Heavy- and light-chain mutations at an antibody interface with a DUF2188 domain

The target is a DUF2188 domain-containing protein from Terribacillus, shown here perhaps as only one of its domains. The binder is an antibody Fv.

Target sequence: MTEKSDQYFEDRANSDEARYHVVPNADEGWGIKREGSEDHEYTASSKSDVVEEAKKRAQDAGTMAIIHDDNGQIEEQHNYES
Starting binder, heavy then light variable domain: VH: QVQLQESGAEVMKPGASVKISCKATGYNLSLYFMEWVKQRPGHGLEWIGEIALFLGYIYYNEKFKGKATFTADTSSNTAYMQLSSLTSEDSAVYYCARDFRGYLYWGQGTTLTVSS VL: DIELTQSPATLSVTPGDSVSLSCRASQSVEEFLHWYQQKSHESPRLLIKYASTLVSGIPSRFSGSGSGTDFTLSINSVETEDFGMYFCQQALLPPITFGGGTKLEIK

This is the structural model for those sequences.
């Protein structure tokens, strides 16, 4: 086994473990931000709709959904790692 | 490969300010959390706070509000922590660390000595 | 703040001994507890994530157990490279907090 091969697998595993954050969005209420991505992946006015979508995406990816409050502070973490 | 390279050791006088840098290579630091941690001999590890540019989020441990200020330069992929109004209590090793789902990947540390 | 209390503060052992290190949280941190090793003049290295998941590249003599408030790091048959400091870290809620550490030293 080479160091290059081990590093490649570690980098991919970390990418696959990127968390989904539900955060306030000034333009449209709430949004989903994924670690490693520059763009909102989903936005809506209803926090509960955004949370439901974030949980679905996190579950499909086998990672976490992190829910922030109105002030941007983390209030909940939901782990879907198998 | 992912690496965090911190600036070199600093010797400062009380009352001064210092800016510690943390250059990230192998990933885009603006898309992840960056943590800052203080370690003094006999005092263990103290979390200073975190910055996540992609969330517009900065959080300071209450103990370090007014002491530490986080910034970042995305063009150089470098995070910064400024410490103000230095006292001997600020003498420590300071780490930057990348957060992966709550666990940390650490830089090599920056030793700060504040002496009168 | 969630306080983490590590015990014992120091373990003096001979290579080949097996040891257990304790980390107790002041309130439940669920599985969000990580273990680090720090050797002299080095930065911390992650050993165990989420209480019990061994990090790739870490020797199998290391293991972790526990959930909620009581956590254990075990080292089966300590080797000379294992001497150093061991810290637990909780990641459930800010502020992120660390245990005071256990020093593993040669007898």
């Amino acid at each position: 086994m080479t160091e290059k091969s081990d590093q490649y697998f570690e980098d991919r595993a970390n990418s696959d473990e990127a968390r989904y954050h539900v955060v306030p969005n000034a333009d449209e209420g709430w949004g989903i931000k994924r670690e490693g991505s520059e763009d909102h992946e989903y936005t809506a006015s209803s926090k509960s709709d955004v949370v439901e979508e974030a949980k679905k995406r996190a579950q499909d990816a086998g990672t976490m959904a992190i829910i922030h409050d109105d002030n941007g502070q983390i209030e909940e973490q939901h782990n879907y790692e198998s | 490969q992912v690496q965090l390279q911190e600036s070199g050791a600093e010797v400062m006088k009380p009352g001064a300010s210092v800016k510690i840098s943390c250059k990230a290579t192998g990933y885009n630091l603006s898309l992840y959390f960056m943590e800052w941690v203080k370690q003094r001999p006999g005092h263990g590890l103290e979390w200073i706070g975190e910055i996540a540019l992609f969330l517009g989020y900065i959080y300071y441990n209450e103990k370090f509000k007014g002491k530490a200020t986080f910034t970042a330069d995305t063009s150089s992929n470098t995070a910064y922590m400024q410490l103000s109004s230095l006292t001997s209590e600020d003498s420590a090793v300071y780490y930057c660390a990348r957060d992966f789902r709550g666990y940390l990947y650490w830089g090599q540390g920056t030793t700060l000595t504040v002496s009168s | 703040d969630i306080e983490l209390t590590q015990s014992p503060a120091t373990l003096s052992v001979t290579p080949g001994d097996s040891v257990s290190l304790s980390c107790r949280a002041s309130q439940s941190v669920e599985e969000f507890l990580h273990w680090y090793q720090q050797k002299s003049h080095e930065s911390p290295r992650l050993l165990i994530k989420y209480a019990s998941t061994l990090v790739s590249g870490i020797p199998s003599r290391f293991s972790g157990s526990g959930s909620g408030t009581d956590f254990t790091l075990s080292i089966n048959s300590v080797e000379t490279e294992d001497f150093g400091m061991y810290f637990c870290q909780q990641a459930l809620l800010p502020p992120i907090t660390f245990g005071g550490g256990t020093k593993l030293e040669i007898k």

Everything below, structures and outcomes alike, is computed by a structural model and likely but unverified; nothing has been measured. Numbering runs sequentially along each chain shown. The prefixes H: and L: mark the binder's heavy and light chains, and residues without a prefix belong to the target.

The site mixes charged, polar and greasy patches. In the starting model, H:Leu31, H:Tyr32 and H:Phe33 of CDR-H1 lie over Gly36, Glu35 and His21. In CDR-H2, H:Phe54 and H:Leu55 cover Lys33, while H:Tyr57 and H:Tyr59 reach Gln73. In CDR-H3, H:Asp99 pairs with Arg19 and H:Arg101 with Glu17 and Glu81. The light chain meets Met64, Gln77 and Asn79. Each variant below is compared with the template, the best design so far.

1. The first variant carries H:p.Tyr103Arg in CDR-H3 and L:p.Ile96Val in CDR-L3. Neither original residue has a steady contact with the target. Binding after these mutations is predicted to be better than that of the template, so the variant becomes the new template. Neither new side chain gains a steady contact either. Instead the pose shifts, L:Lys49 forms a salt bridge with Glu81, and L:Tyr50 packs against Met64. The contacts do not show how the mutations bring this about.

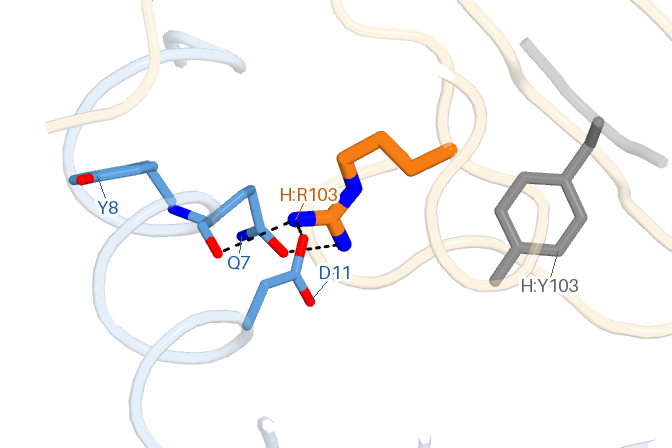
Close-up of H:p.Tyr103Arg near target residues Gln7, Tyr8 and Asp11, with the old side chain gray, the new one orange and the target blue. The close-ups each come from a single predicted structure, whose polar contacts are dashed; only those that persist from model to model count as bonds in the text.

2. Next come two neighbours in CDR-H3, H:p.Arg101Asn and H:p.Gly102Ser. H:Arg101 packs on Glu17 and forms a salt bridge with it; H:Gly102 has no steady contact. Of the two, template and variant, the better predicted binder is the variant, and it is carried forward. H:Asn101 now hydrogen-bonds to the backbone of Glu17 and to Glu81, and also packs on Arg19, while H:Ser102 only grazes Arg19. A plausible reason is that a shorter, neutral side chain sits more easily beside the positive Arg19 than an arginine does.

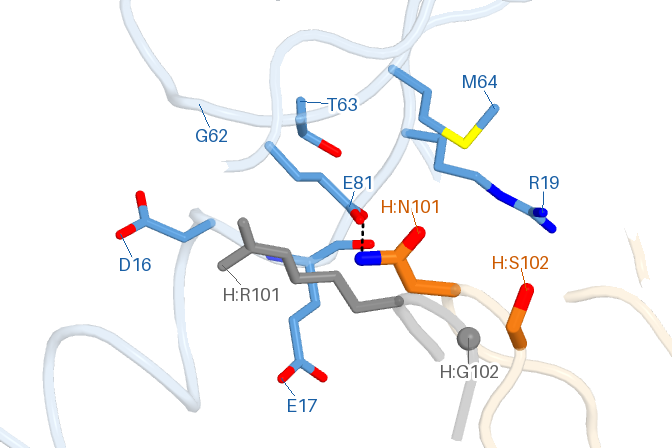
Close-up of H:p.Arg101Asn and H:p.Gly102Ser beside target residues Glu17, Arg19 and Glu81.

3. This variant combines H:p.Leu31Asn, H:p.Tyr57Asn and L:p.Glu31His. H:Leu31 packs on Gly36 and Glu38 and shares a backbone hydrogen bond with Gly36; H:Tyr57 packs on His68 and Ile74; L:Glu31 makes slight contact with Asn79. Carrying all three, the binder is probably much weaker than the template, which stays in place. The model gives no reliable arrangement, so new contacts cannot be read. Two of the mutations swap greasy or aromatic surface for small polar groups, which may contribute.

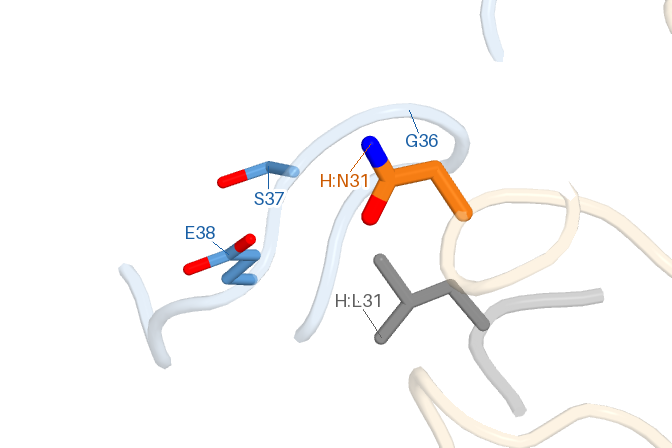
Close-up of H:p.Leu31Asn near target residues Gly36, Ser37 and Glu38.

4. Here H:p.Phe54His, H:p.Asp99Glu and L:p.Phe32Tyr arrive together. H:Phe54 packs on His21, Lys33 and Glu35, and its backbone hydrogen-bonds to Lys33. H:Asp99 forms a salt bridge with Arg19, and L:Phe32 packs on Met64 and Asn79. Bearing these substitutions, the binder is predicted to bind far less strongly, and the template is unchanged. Again no trustworthy pose emerges, so the contacts cannot assign blame. Histidine is smaller and more polar than phenylalanine, which may suit this packing position poorly.

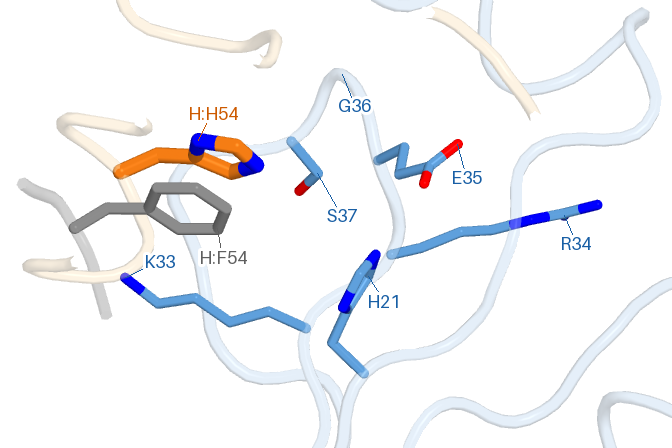
Close-up of H:p.Phe54His near target residues His21, Lys33 and Glu35.

5. The mutations are H:p.Phe54Leu, H:p.Leu55Ile and H:p.Asn101Pro. H:Phe54 has the contacts just described, H:Leu55 packs on His21 and Lys33, and H:Asn101 hydrogen-bonds to Glu81 and the Glu17 backbone. Binding-wise, the variant is predicted to be severely impaired, and the template stands. H:Leu54 keeps Lys33 and Glu35 but loses His21, H:Ile55 moves to Val23 and Lys33, and H:Pro101 hardly meets Glu17. The pose shifts, and H:Tyr57 leaves His68 and Ile74. Proline cannot replace asparagine's side-chain hydrogen bonds, a likely part of the loss.

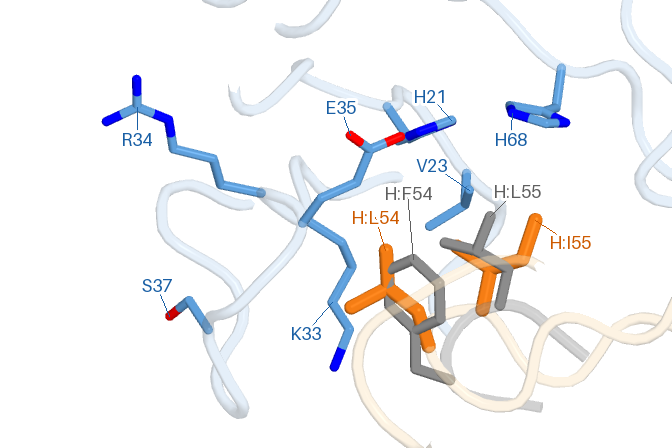
Close-up of H:p.Phe54Leu and H:p.Leu55Ile near target residues His21, Val23, Lys33 and Glu35.

6. Two aromatic residues gain a hydroxyl: H:p.Phe54Tyr, at the residue packed on His21, Lys33 and Glu35, and L:p.Phe32Tyr, at the one packed on Met64 and Asn79. With this variant, interaction with the target is expected to be strongly disfavoured, and the template is retained. H:Tyr54 hydrogen-bonds to His21, keeps the backbone bond to Lys33 and packs on Glu35. L:Tyr32 trades Asn79 for Gln77, and H:Asn101 loses Glu81. Perhaps the added polar groups fit less well in positions that had relied on packing.

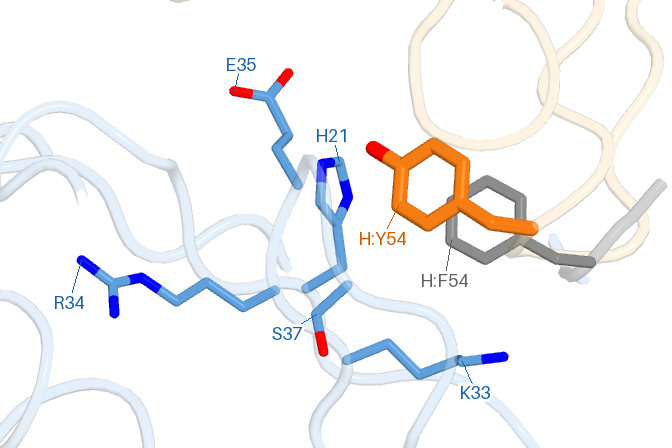
Close-up of H:p.Phe54Tyr near target residues His21, Lys33 and Glu35.

7. This variant has H:p.Leu31Gly, H:p.Phe54Ser and L:p.Leu92Asn. The first two residues pack on Gly36 and Glu38, and on His21, Lys33 and Glu35, respectively; L:Leu92 gives a backbone hydrogen bond to Gln77. Binding after these mutations is predicted to be much worse than that of the template, which remains. All three positions keep their backbone hydrogen bonds, but the packing at H:31 and H:54 is gone. The pose shifts, and H:Tyr57 loses Ile74. The likely reason is the loss of side-chain bulk.

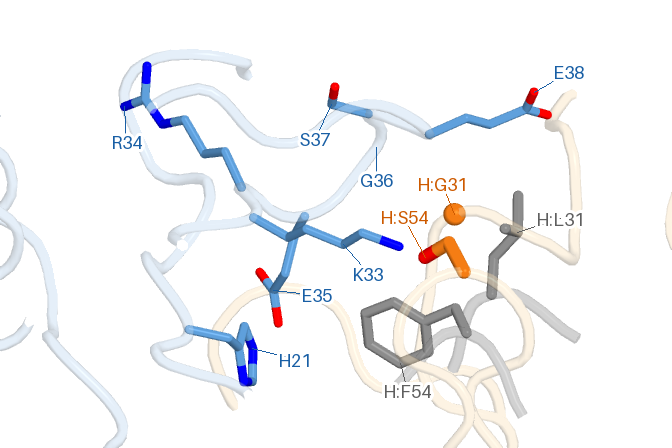
Close-up of H:p.Leu31Gly and H:p.Phe54Ser near target residues His21, Lys33, Gly36 and Glu38.

8. H:p.Phe54Gly, H:p.Leu55Ile and L:p.Leu92Asn come together. The original residues pack on His21, Lys33 and Glu35, pack on His21 and Lys33, and hydrogen-bond through the backbone to Gln77. Of the two, template and variant, the better predicted binder is the template, by a plain rather than large margin, and it stays. H:Gly54 retains only its backbone bond to Lys33, whereas H:Ile55 and L:Asn92 keep their predecessors' contacts. The missing aromatic side chain at H:54 is the likeliest weakness.

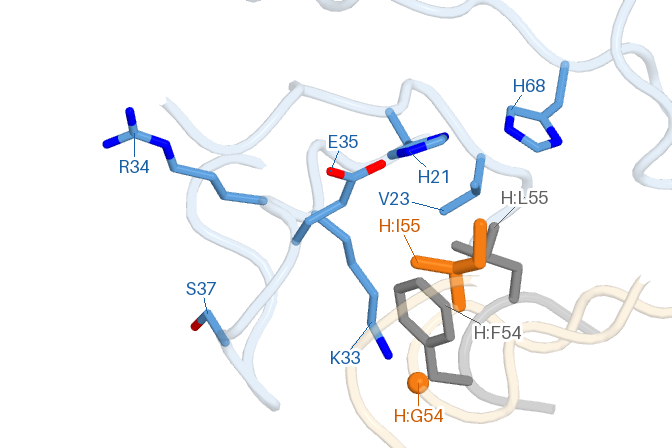
Close-up of H:p.Phe54Gly and H:p.Leu55Ile near target residues His21, Lys33 and Glu35.

9. H:p.Phe54Leu is paired with L:p.Lys49Arg, a framework change. H:Phe54 packs on His21, Lys33 and Glu35; L:Lys49 has no steady contact in this template. Carrying both, the binder is probably much weaker than the template, which is kept. L:Arg49 gains a salt bridge with Glu81, yet H:Leu54 loses His21 and its backbone bond to Lys33. The pose shifts, and H:Tyr57 leaves Ile74. One new charge pair apparently does not offset the changes around CDR-H2.

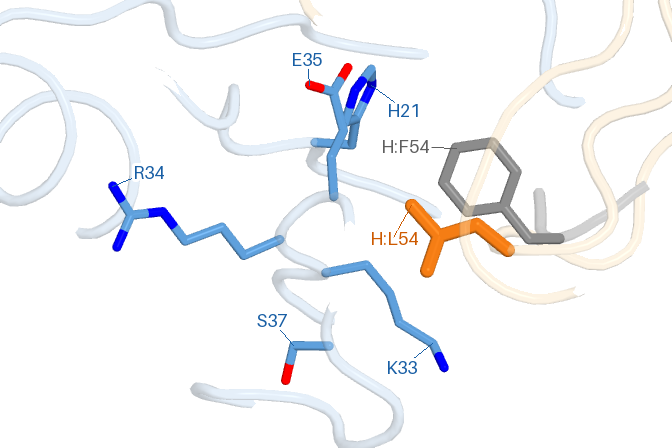
Close-up of H:p.Phe54Leu near target residues His21, Lys33 and Glu35.

10. Three CDR-H2 residues change: H:p.Phe54Val, H:p.Tyr57Ser and H:p.Tyr59Val. H:Phe54 packs on His21, Lys33 and Glu35, H:Tyr57 on His68 and Ile74, and H:Tyr59 lightly touches Gln73. Bearing these substitutions, the binder is predicted to bind far less strongly, so the template holds. H:Val54 only skims Lys33, Arg34 and Ser37, and H:Ser57 has no steady contact, though H:Val59 packs on Gln73. Smaller side chains probably leave too little packing surface.

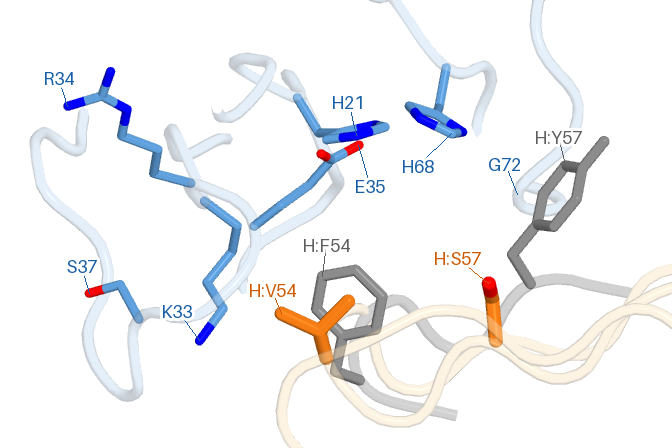
Close-up of H:p.Phe54Val and H:p.Tyr57Ser near target residues His21, Lys33, Glu35 and His68.

11. H:p.Leu31Asn appears with H:p.Tyr59Phe. H:Leu31 packs on Gly36 and Glu38 and shares a backbone hydrogen bond with Gly36; H:Tyr59 brushes Gln73. Binding-wise, the variant is predicted to be severely impaired, and the template continues. H:Asn31 keeps the backbone bond but loses Glu38, while H:Phe59 packs on Gln73. Elsewhere H:Tyr57 leaves His68 and Ile74, and H:Asn101 loses Glu81. Asparagine's smaller greasy surface may be partly responsible, but the pair is not separated.

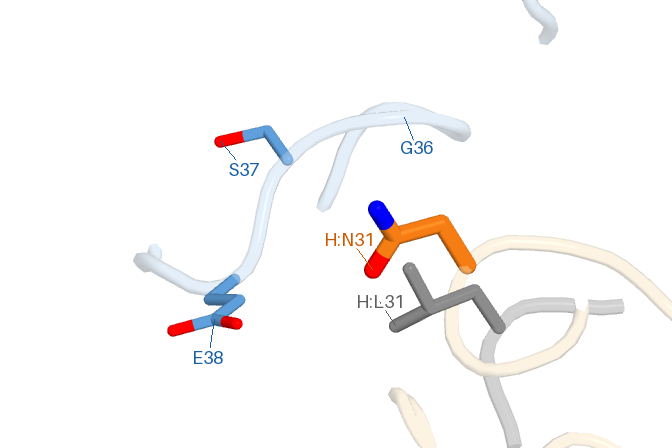
Close-up of H:p.Leu31Asn near target residues Gly36, Ser37 and Glu38.

12. The mutations are H:p.Leu55Arg, H:p.Tyr59Arg and H:p.Ser102Thr. H:Leu55 packs on His21 and Lys33, H:Tyr59 lightly touches Gln73, and H:Ser102 grazes Arg19. With this variant, interaction with the target is expected to be strongly disfavoured, and the template is unchanged. No dependable pose is available to show new contacts. One plausible problem is that arginine at H:55 brings positive charge towards Lys33.

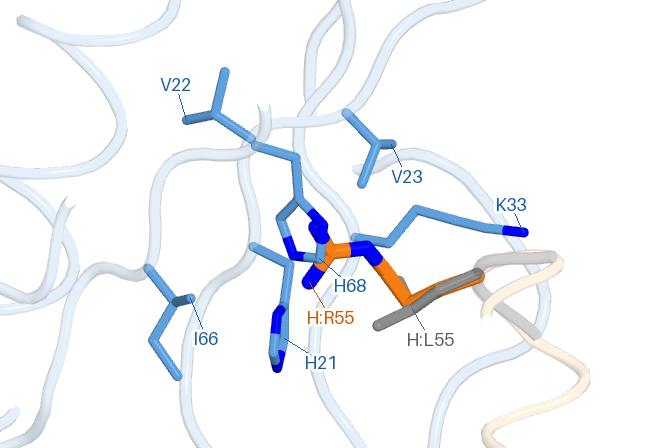
Close-up of H:p.Leu55Arg near target residues His21, Val23 and Lys33.

13. This variant joins H:p.Phe54Tyr, H:p.Phe100Trp and L:p.Lys49Asp. H:Phe54 packs on His21, Lys33 and Glu35, H:Phe100 on Glu17 and Ala18, and L:Lys49 has no steady contact. Binding after these mutations is predicted to be much worse than that of the template, which stays. H:Tyr54 hydrogen-bonds to His21 and keeps its backbone bond to Lys33; H:Trp100 packs on Arg12 and Glu17; L:Asp49 finds no steady partner. H:Asn101 loses Glu81. These contacts do not single out a cause.

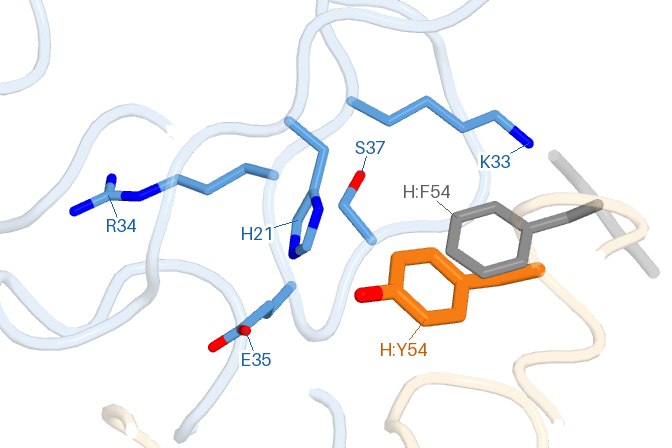
Close-up of H:p.Phe54Tyr near target residues His21, Lys33 and Glu35.

14. H:p.Phe54Leu comes with L:p.Lys49Asp. The phenylalanine packs on His21, Lys33 and Glu35; the lysine has no steady contact. Of the two, template and variant, the much better predicted binder is the template, which is kept. H:Leu54 holds Lys33 and Glu35 but not His21, and L:Asp49 remains without a steady contact. H:Ser102 gains a hydrogen bond to Arg19, but H:Asn101 loses the Glu17 backbone. Leucine's lack of an aromatic ring may matter at H:54.

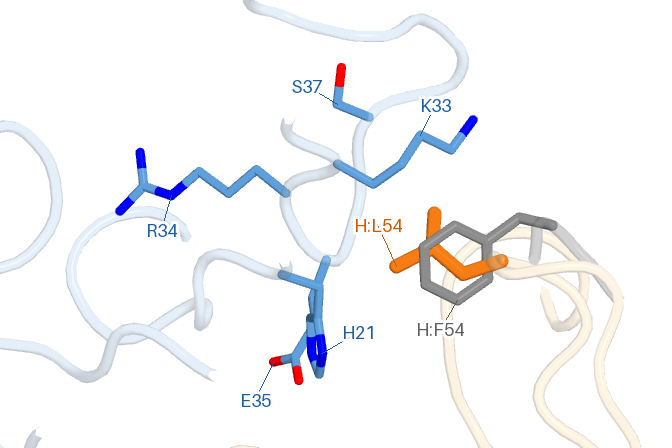
Close-up of H:p.Phe54Leu near target residues His21, Lys33 and Glu35.

15. H:p.Phe54Gly and H:p.Tyr57Asp both fall in CDR-H2. The originals pack on His21, Lys33 and Glu35, and on His68 and Ile74. Carrying both, the binder is probably much weaker than the template, which remains. The model settles on no reliable pose. Together the mutations remove two aromatic side chains, a reasonable explanation for the loss.

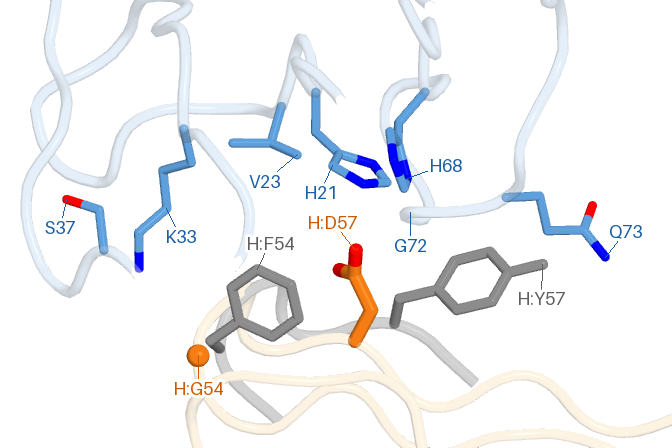
Close-up of H:p.Phe54Gly and H:p.Tyr57Asp near target residues His21, Lys33 and His68.

16. Three light-chain mutations come together: L:p.Glu31Asn and L:p.Phe32Leu in CDR-L1, and L:p.Thr53Lys in CDR-L2. L:Glu31 lightly touches Asn79, L:Phe32 packs on Met64 and Asn79, and L:Thr53 has no steady contact. Bearing these substitutions, the binder is predicted to bind more strongly, and it becomes the template. L:Asn31 hydrogen-bonds to Asn79 and the Glu81 backbone, L:Leu32 keeps its packing, and L:Lys53 forms a salt bridge with Glu81 and a hydrogen bond to the Ser82 backbone. The pose also shifts. Exchanging negative for neutral and adding positive charge near Glu81 probably helps, though the shares are unknown.

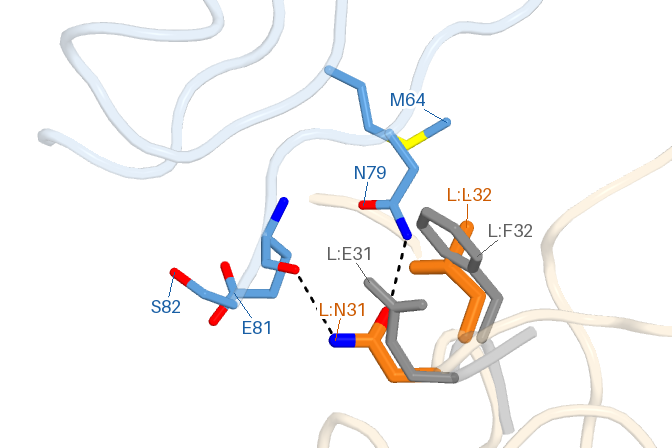
Close-up of L:p.Glu31Asn and L:p.Phe32Leu near target residues Met64, Asn79 and Glu81.

17. H:p.Phe100Leu, L:p.Lys49Asp and L:p.Leu92Asn are combined. In the current template H:Phe100 packs on Ser15 and Glu17, L:Lys49 forms a salt bridge with Glu17, and L:Leu92 offers its backbone to Gln77. Binding-wise, the variant is predicted to be improved, and it is carried forward. The pose shifts: H:Leu100 packs on Arg12 and Ala13, L:Asp49 forms a salt bridge with Arg12, and L:Asn92 keeps the backbone bond. H:Tyr105 gains Phe9, although H:Arg103 now lies near the like-charged Arg12. The new opposite-charge pair at L:49 is a plausible contributor.

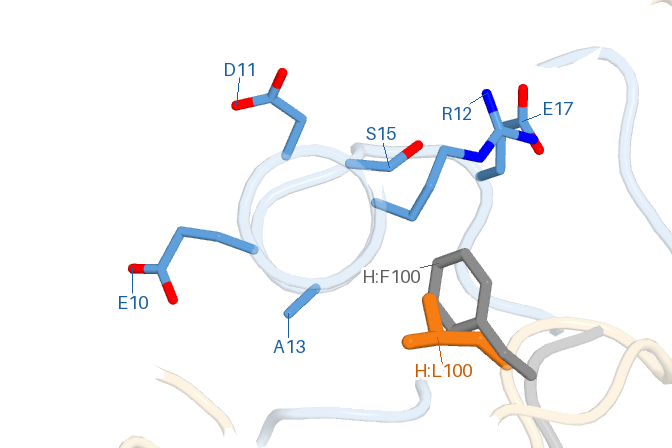
Close-up of H:p.Phe100Leu near target residues Arg12, Ala13 and Glu17.

This last variant is the overall best, and it is predicted to be far better than the starting binder.

Final binder, heavy then light variable domain: VH: QVQLQESGAEVMKPGASVKISCKATGYNLSLYFMEWVKQRPGHGLEWIGEIALFLGYIYYNEKFKGKATFTADTSSNTAYMQLSSLTSEDSAVYYCARDLNSRLYWGQGTTLTVSS VL: DIELTQSPATLSVTPGDSVSLSCRASQSVENLLHWYQQKSHESPRLLIDYASKLVSGIPSRFSGSGSGTDFTLSINSVETEDFGMYFCQQANLPPVTFGGGTKLEIK

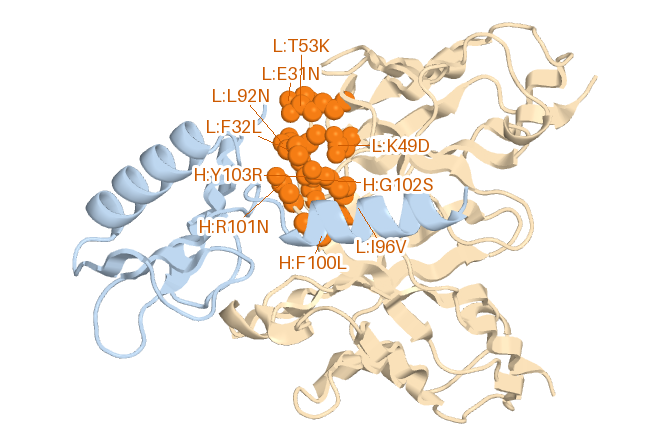
The whole final complex, with the target pale blue, the binder pale orange and the side chains that differ from the start shown as orange spheres.

What this target wants from a binder

The predictions favour a greasy, aromatic heavy-chain surface over His21, Lys33 and Glu35. Phenylalanine at H:54 is the clearest case: histidine, leucine, tyrosine, serine, glycine and valine all appear only in weaker variants, though always beside other mutations. Leucine at H:31 and H:55 and tyrosine at H:57 also look worth keeping. Small polar replacements at H:31 and H:57, and arginine at H:55 beside Lys33, are best avoided, with the same caveat.

In CDR-H3, the model favours a compact side chain at H:101 that can hydrogen-bond, as asparagine does near Glu17; proline there accompanies a large loss. Aspartate at H:99 pairs with Arg19 and is sensibly retained. Leucine is accepted at H:100 in the final pose.

On the light chain, neutral asparagine at L:31 and positive lysine at L:53 suit the surroundings of Glu81, while a greasy residue at L:32 serves Met64. Position L:49 depends on context: aspartate appears in weaker variants when it has no partner, and in the best one when it meets Arg12. Position L:92 contacts Gln77 through its backbone, so its side chain seems freer to vary.

Overall, the predictions favour preserving the packed CDR-H2 core and matching charges around its edge, checking each charge against the pose it will actually meet.